User: The target is a bacterial rhodanese domain-containing protein, possibly just one domain of it.

Target sequence: MGVMDYFKTVPTMSAEDVRRLIAEKHPDEYNLVDVRQPTEYAREHIPGANLIPMAELKDRLHEIDPEKPTIVY

Starting minibinder: DKEEEEEIKKLIKLLESFLPSIKSPKEIEKIAKDILEKYGIKNIIIILDKDASEKDKSKIYPAALYIAFYIALKRIKKQ

Here is the predicted structure of the unmutated complex.
Amino acid sequence: MGVMDYFKTVPTMSAEDVRRLIAEKHPDEYNLVDVRQPTEYAREHIPGANLIPMAELKDRLHEIDPEKPTIVY
Amino acid sequence: DKEEEEEIKKLIKLLESFLPSIKSPKEIEKIAKDILEKYGIKNIIIILDKDASEKDKSKIYPAALYIAFYIALKRIKKQ
């Protein structure tokens, strides 16, 4: 039983549902993080997402406000 | 799976840097799970396409873990 098994129970949502949720909020109220590759981000992404590819995440965690709800894709 | 195991090791080492009294890998993994349940995991939502493959999930779950550990450690350090 590892930590990754725990994450399999984390809530998931469609991009449409997330867009609806954040449309009612100011961008300062949440962290929206795109952890895909830059080419995937450039092809299509949720407006306002912060692009932090997985390889860079360890060094860029400070860009995430720990007091806010966080949406990851 | 080897990539997932390596990411877990990195997160455990990050946790060790904030909790210096803990030295056993088994104890660190249990504490990480307890911390994620208490502080981090409930504030995270993961977006997956309806057709998302297991390969896509294997990329996003480690990223979510890094973020959740960061959030949890910041909350512990703040307290």
């Amino acid at each position: 039983m590892g930590v990754m098994d725990y994450f399999k129970t984390v809530p998931t949502m469609s991009a449409e549902d997330v867009r609806r949720l954040i449309a009612e909020k100011h961008p300062d109220e949440y962290n929206l993080v795109d952890v895909r590759q830059p080419t995937e981000y450039a092809r299509e992404h949720i407006p306002g997402a912060n692009l932090i590819p997985m390889a860079e995440l360890k060094d860029r965690l400070h860009e995430i406000d720990p007091e806010k709800p966080t949406i990851v894709y | 799976d080897k990539e997932e195991e390596e990411e877990i090791k990195k997160l455990i080492k990050l946790l060790e840097s904030f909790l210096p009294s803990i030295k056993s890998p088994k104890e660190i993994e249990k504490i990480a799970k307890d911390i994620l349940e208490k502080y981090g995991i409930k504030n995270i939502i993961i977006i997956l396409d309806k057709d998302a493959s297991e390969k896509d999930k294997s990329k996003i779950y480690p990223a979510a873990l890094y973020i959740a550990f960061y959030i949890a450690l910041k909350r512990i350090k703040k307290q």

How does this design sit on the target?

Expert: Every structure and outcome here reflects how a prediction model sees the interface, and none is a laboratory measurement.

The binder's strand pairs with the target on both edges: I45 and I47 make backbone hydrogen bonds to target T70 and V72, while I46 bonds to target P11 and M13. The binder's third helix lies against target L57, L61, I64 and P66, ending in a salt bridge from K78 to target E67. Its second helix sits by the target's N-terminal stretch.

User: What happens with A32L/E37K in the binder?

Expert: In the second helix, A32 has no stable contact and E37 rests against target Y6. The pair is predicted to stabilize the complex, so this variant becomes the parent for further mutations. L32 reaches target V10, while K37 only grazes target F7. Covering the hydrophobic valine plausibly helps, though the charge reversal may contribute.

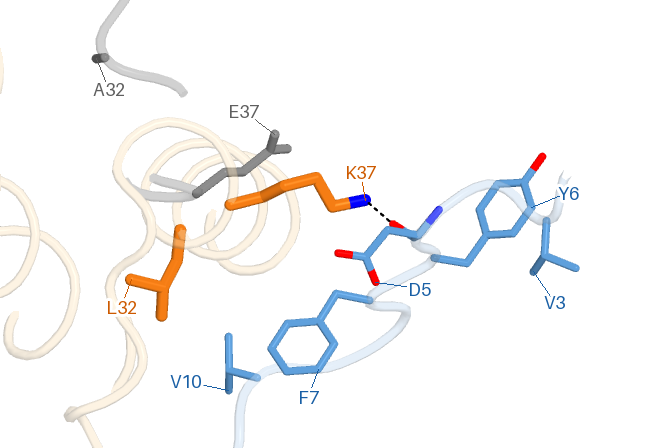
A32L/E37K near target Y6, F7 and V10, with old side chains gray, new ones orange and target residues blue. Each close-up shows one of several predicted models, with close polar atoms joined by dashes; the discussion ignores those that don't recur across predictions.

User: And K33I/K37W/A63E?

Expert: K33 and K37 skim target residues F7 through V10, and A63 touches target V35. This variant is predicted to destabilize the complex greatly. The binder shifts, with I33 against target V3 and Y6, W37 brushing target T9, and E63 against target V35 and M54. A charge between those nonpolar residues may be costly.

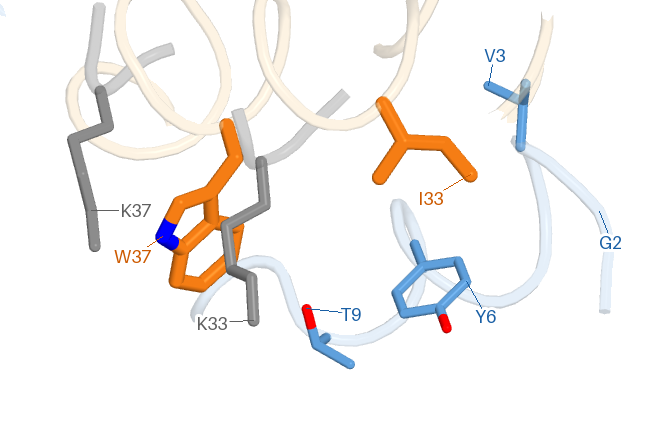
K33I/K37W near target V3, Y6 and T9, with the old binder overlaid on the new pose.

User: What about L48F/Y70E?

Expert: L48, just past the strand, touches target T12. Y70, in the third helix, contacts target L61, H62, I64 and P66 and hydrogen-bonds to the L61 backbone. Strong destabilization is predicted. F48 keeps the leucine's contacts, but E70 merely touches target L61, so losing the tyrosine is the likelier cause.

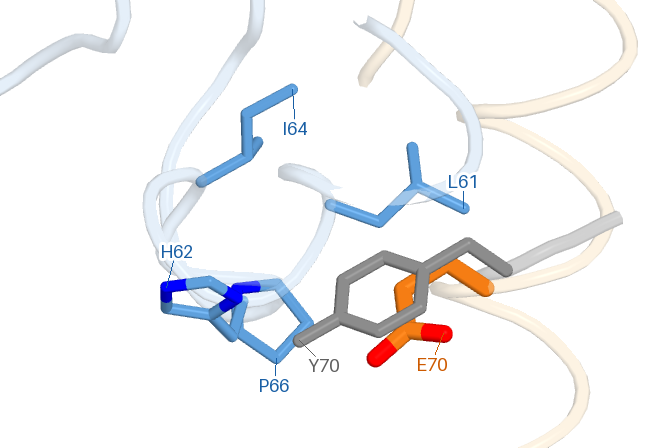
Y70E beside target L61, H62, I64 and P66.

User: How does I8L/K78R fare?

Expert: I8, in the first helix, is off the interface; K78 leans on target E67 and forms a salt bridge with it. Predicted stability is essentially unchanged, and the parent stays. L8 makes no contact and R78 keeps the bridge, suggesting either positive residue serves.

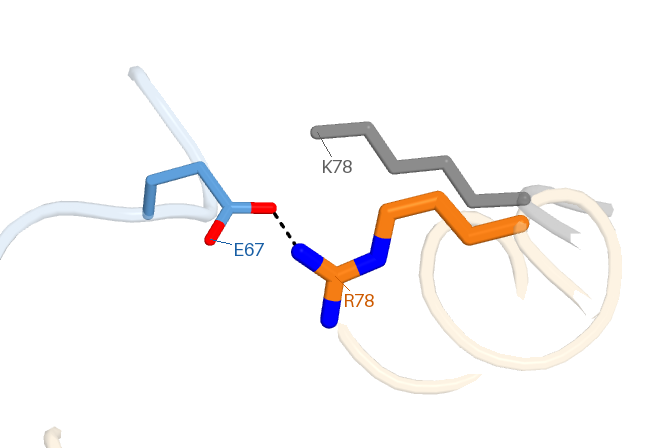
K78R beside target E67.

User: What does E29N/L32V do?

Expert: Both second-helix residues lie against target V10. The mutations are predicted to destabilize the complex. Both replacements still touch V10, and N29 adds a hydrogen bond to its backbone. Valine may cover it less well, and binder D56 now approaches target E40, a possible repulsion.

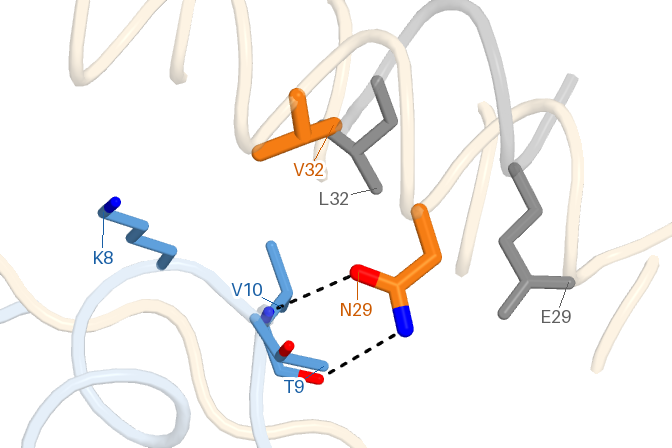
E29N/L32V near target K8, T9 and V10.

User: And K33Y/K59R?

Expert: K33 only brushes target K8, T9 and V10, while K59, in the third helix, has no lasting partner. This combination is predicted to stabilize the complex and becomes the parent. Y33 settles against target K8 and T9, and R59 against target V35 and R36. Both a ring and a guanidinium group offer broad contact surfaces, so either could be responsible.

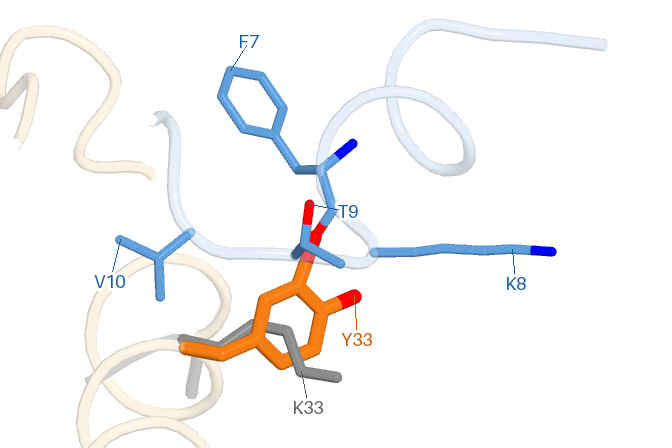
K33Y alongside target F7, K8, T9 and V10.

User: What about I46V/I47R in the strand?

Expert: Binder I46 touches target V10, and I47 sits among target A15, V18, I71 and Y73. The complex is predicted to be about as stable as before, so the parent is retained. V46 adds target T12, and R47 loses only target I71. Arginine's long hydrocarbon stem may stand in for isoleucine.

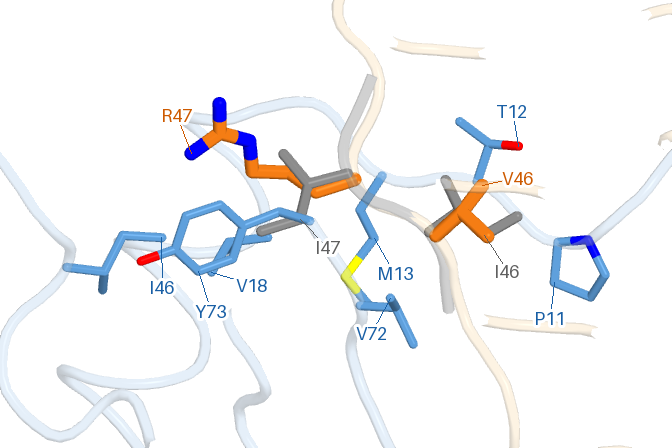
I46V/I47R among target T12, V18, V72 and Y73.

User: What comes of E16V/L48S/R59L?

Expert: E16, in the first helix, forms a salt bridge with target K58; L48 touches target T12, and R59 target V35 and R36. Together the mutations are predicted to destabilize the complex severely. V16 loses contact, whereas S48 and L59 keep their partners and L59 adds target M54. The missing salt bridge is one plausible cause.

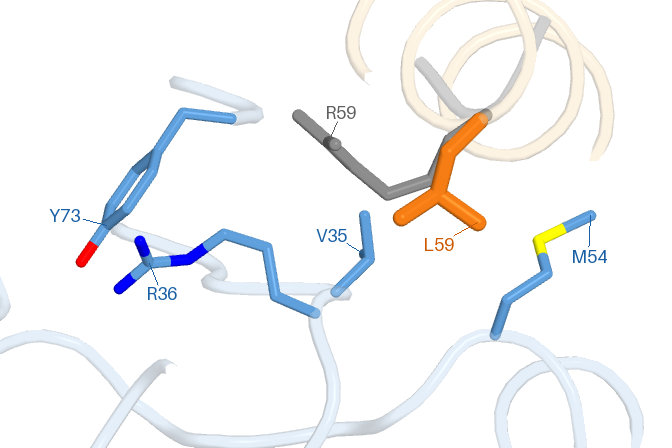
R59L near target V35, R36 and M54.

User: And I45V/I47V/A63V?

Expert: I45 meets target M13, I47 the patch around target V18, and A63 target V35 and M54. The prediction is a less stable complex. V45 and V63 gain neighbours and V47 trades target I71 for V72, but binder R59 loses target R36 and binder I67 loses target V72. Shorter strand residues and a bulkier helix residue may fit less snugly.

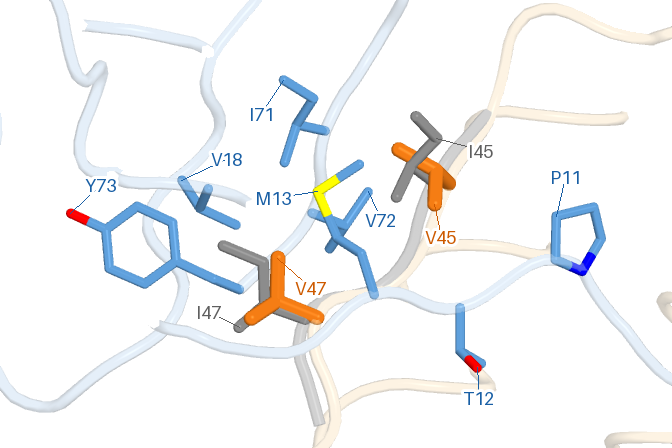
I45V/I47V among target M13, V18, I71 and Y73.

User: How about E29T/I45L?

Expert: E29 grazes target V10 in this parent, and I45 rests on target M13. A large destabilization is predicted. T29 remains marginal, while L45 leaves M13 for target P11 and I71, keeping its backbone bonds. Isoleucine's branching near the backbone favors strands, which may be why its isomer substitutes poorly.

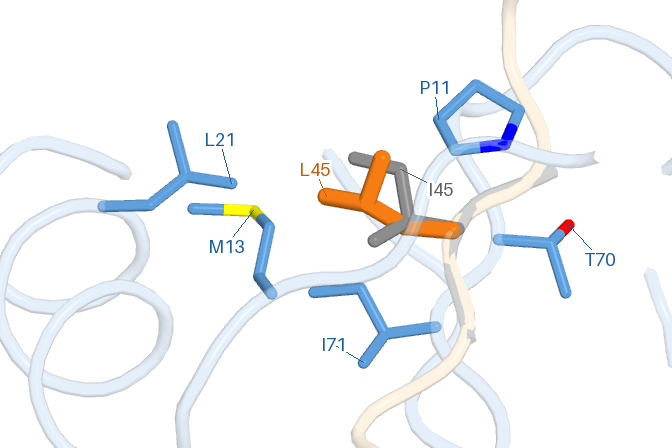
I45L near target P11, M13 and I71.

User: What happens with I46V/I47F/P62S?

Expert: Binder I46 contacts target V10, I47 contacts target A15, V18, I71 and Y73, and P62 hardly reaches target M54. This set is predicted to stabilize the complex and is carried forward. F47 gives up target I71 but adds target S14 and I46; V46 adds target T12, and S62 stays peripheral. The ring may fill the patch better, and removing proline may steady the third helix.

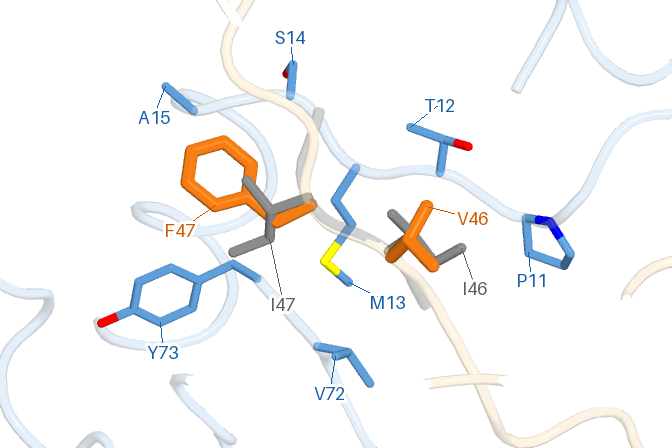
I46V/I47F beside target T12, S14, A15 and Y73.

User: And E29Y/F47N?

Expert: E29 now lies against target T9 and V10, and F47 spans the patch around target V18. The variant is predicted to destabilize the complex sharply. The binder moves and Y29 finds no partner. N47 hydrogen-bonds to the target M13 backbone but loses target S14, A15 and I46. A short polar side chain probably cannot replace the ring's coverage.

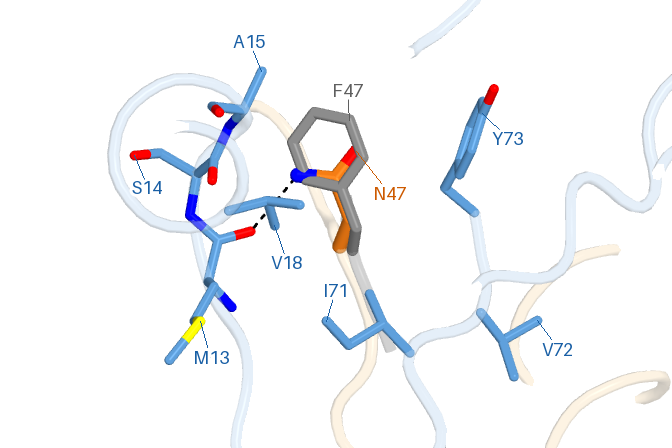
F47N among target M13, A15, V18 and Y73.

User: What does L32F/Y33M do?

Expert: L32 covers target V10, and Y33 lies along target K8 and T9. These mutations are predicted to destabilize the complex. F32 keeps its partner, while M33 contacts target F7, T9, V10 and P11. Binder I45, L48 and R59 each lose contact elsewhere, so the repacking may disturb the wider fit.

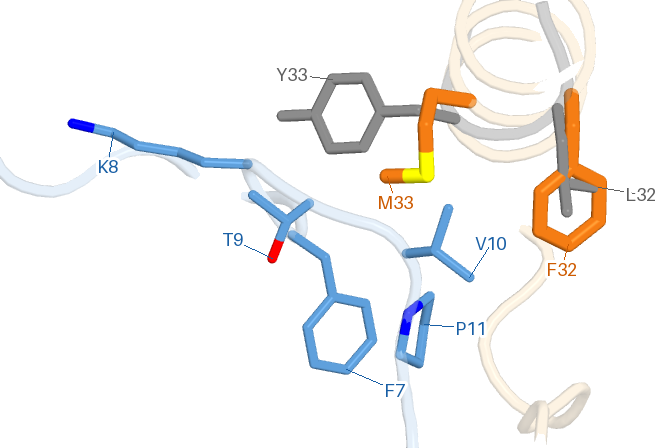
L32F/Y33M along target F7 through P11.

User: What about I12L/K42T?

Expert: Neither I12, in the first helix, nor K42, in the loop before the strand, has a consistent target contact. The pair is predicted to stabilize the complex, making it the new parent. Neither replacement engages the target, although binder A63 regains target M54. The contacts do not really explain this gain.

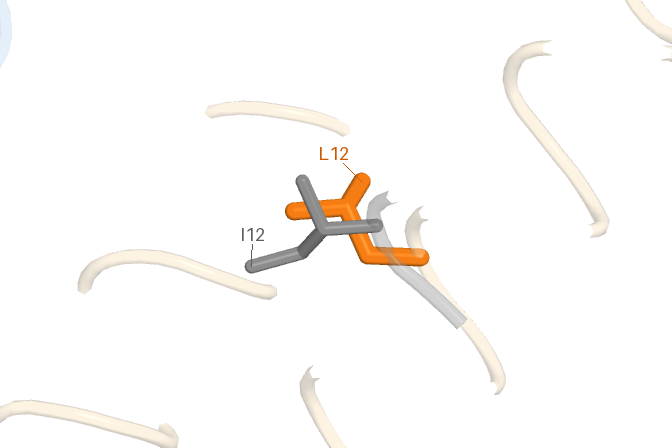
I12L, with no target residue close enough to draw.

User: How does Y33L/I45K fare?

Expert: Y33 touches target K8 and T9, and I45 now nestles among target P11, T12, M13 and I71. The complex is predicted to be greatly destabilized. L33 moves to target V3 and Y6, and K45 loses target T12 and I71. Lysine probably suits this largely nonpolar site poorly, though the second helix also loses its hold on target V10.

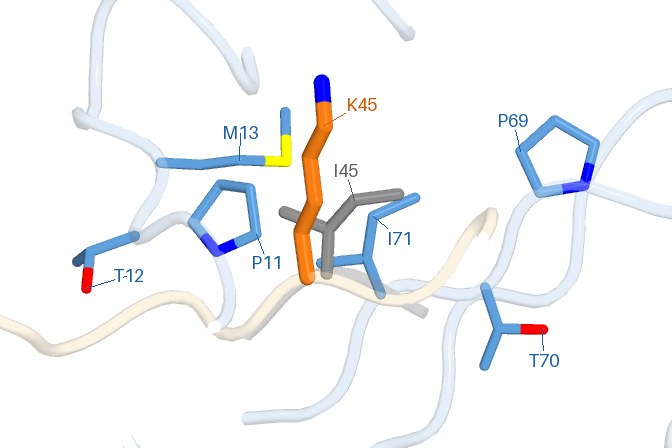
I45K among target P11, T12, M13 and I71.

User: And I45K/K77F?

Expert: I45 has those same partners, and K77, near the binder's end, has none. Again, the prediction is strong destabilization. K45 loses target T12 and I71, while F77 stays off the interface. Seeing this with two different companion mutations points toward the lysine, without isolating it.

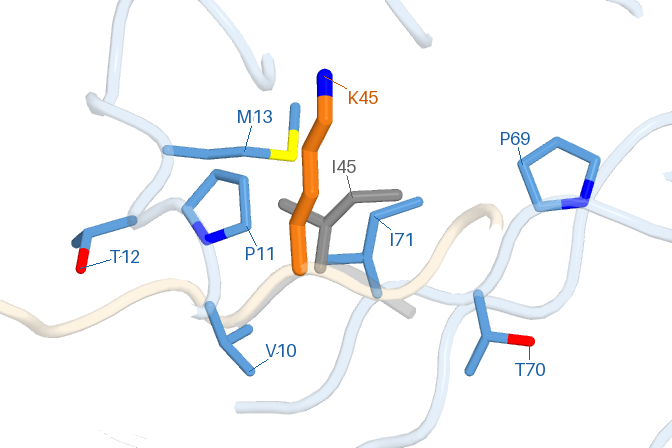
I45K near target V10, P11, M13 and I71.

User: What comes of I44V/D56E?

Expert: I44, in the strand, lightly brushes target P11 and T70; D56, in the third helix, has no regular contact. This variant is predicted to destabilize the complex. V44 remains marginal, but the longer E56 comes close to target E40, suggesting repulsion between the acids.

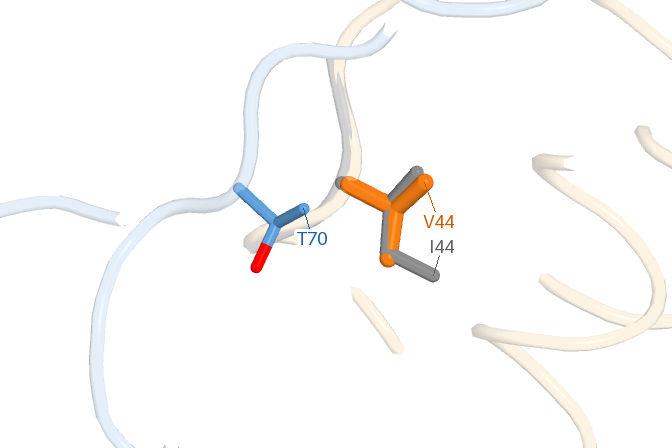
I44V beside target T70.

User: What about A64V/Y70F?

Expert: A64 just reaches target V72. Y70 contacts target L61, H62, I64 and P66, hydrogen-bonding to the L61 and I64 backbones. The mutations are predicted to destabilize the complex substantially. V64 presses on target V72, while F70 loses both hydrogen bonds and target H62. The missing hydroxyl is the likely cost, though crowding by valine could contribute.

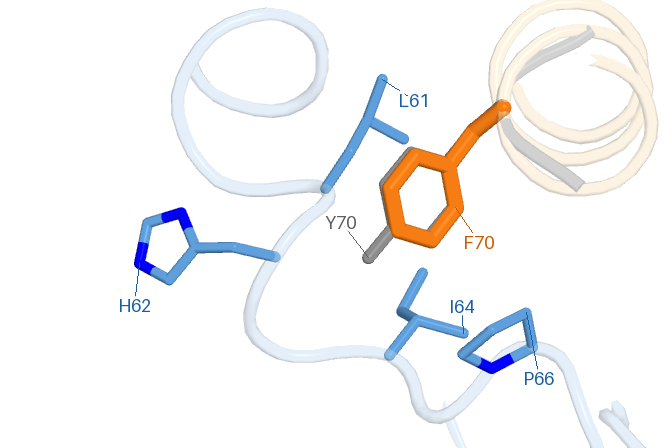
Y70F beside target L61, H62, I64 and P66.

User: Which design comes out best overall?

Expert: The one carrying I12L/A32L/K33Y/E37K/K42T/I46V/I47F/K59R/P62S, which is predicted to form a far more stable complex than the starting design, with a confidently modelled interface.

Its sequence: DKEEEEEIKKLLKLLESFLPSIKSPKEIEKILYDILKKYGITNIIVFLDKDASEKDKSRIYSAALYIAFYIALKRIKKQ

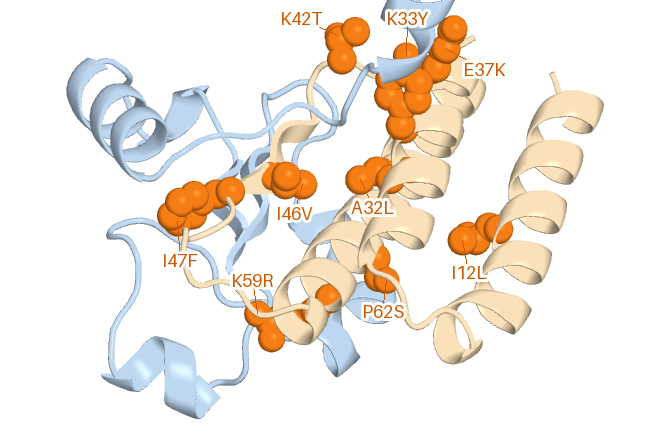
The whole final complex, with the target pale blue, the binder pale orange and mutated side chains as orange spheres.

User: What does this target want from a binder?

Expert: Since the mutations come in groups, preferences at single positions are inferences. The predictions favor a strand paired between target P11 to M13 and T70 to V72, with isoleucine at binder position 45 and valine or isoleucine at 46. Position 47 seems to need reach toward target A15, V18 and Y73: phenylalanine features in the best design, and arginine is tolerated.

In the third helix, they favor tyrosine at 70, offering both a ring and a hydroxyl, along with alanine at 63 and arginine at 59. In the second, leucine at 32 and tyrosine at 33 cover target K8 to V10. Glutamate at 16 and a positive residue at 78 complement target K58 and E67.

The predictions argue against lysine, leucine or valine at binder position 45, short side chains at 47, replacing either tyrosine at 33 or 70, enlarging or charging 63, and extending an acid toward target E40.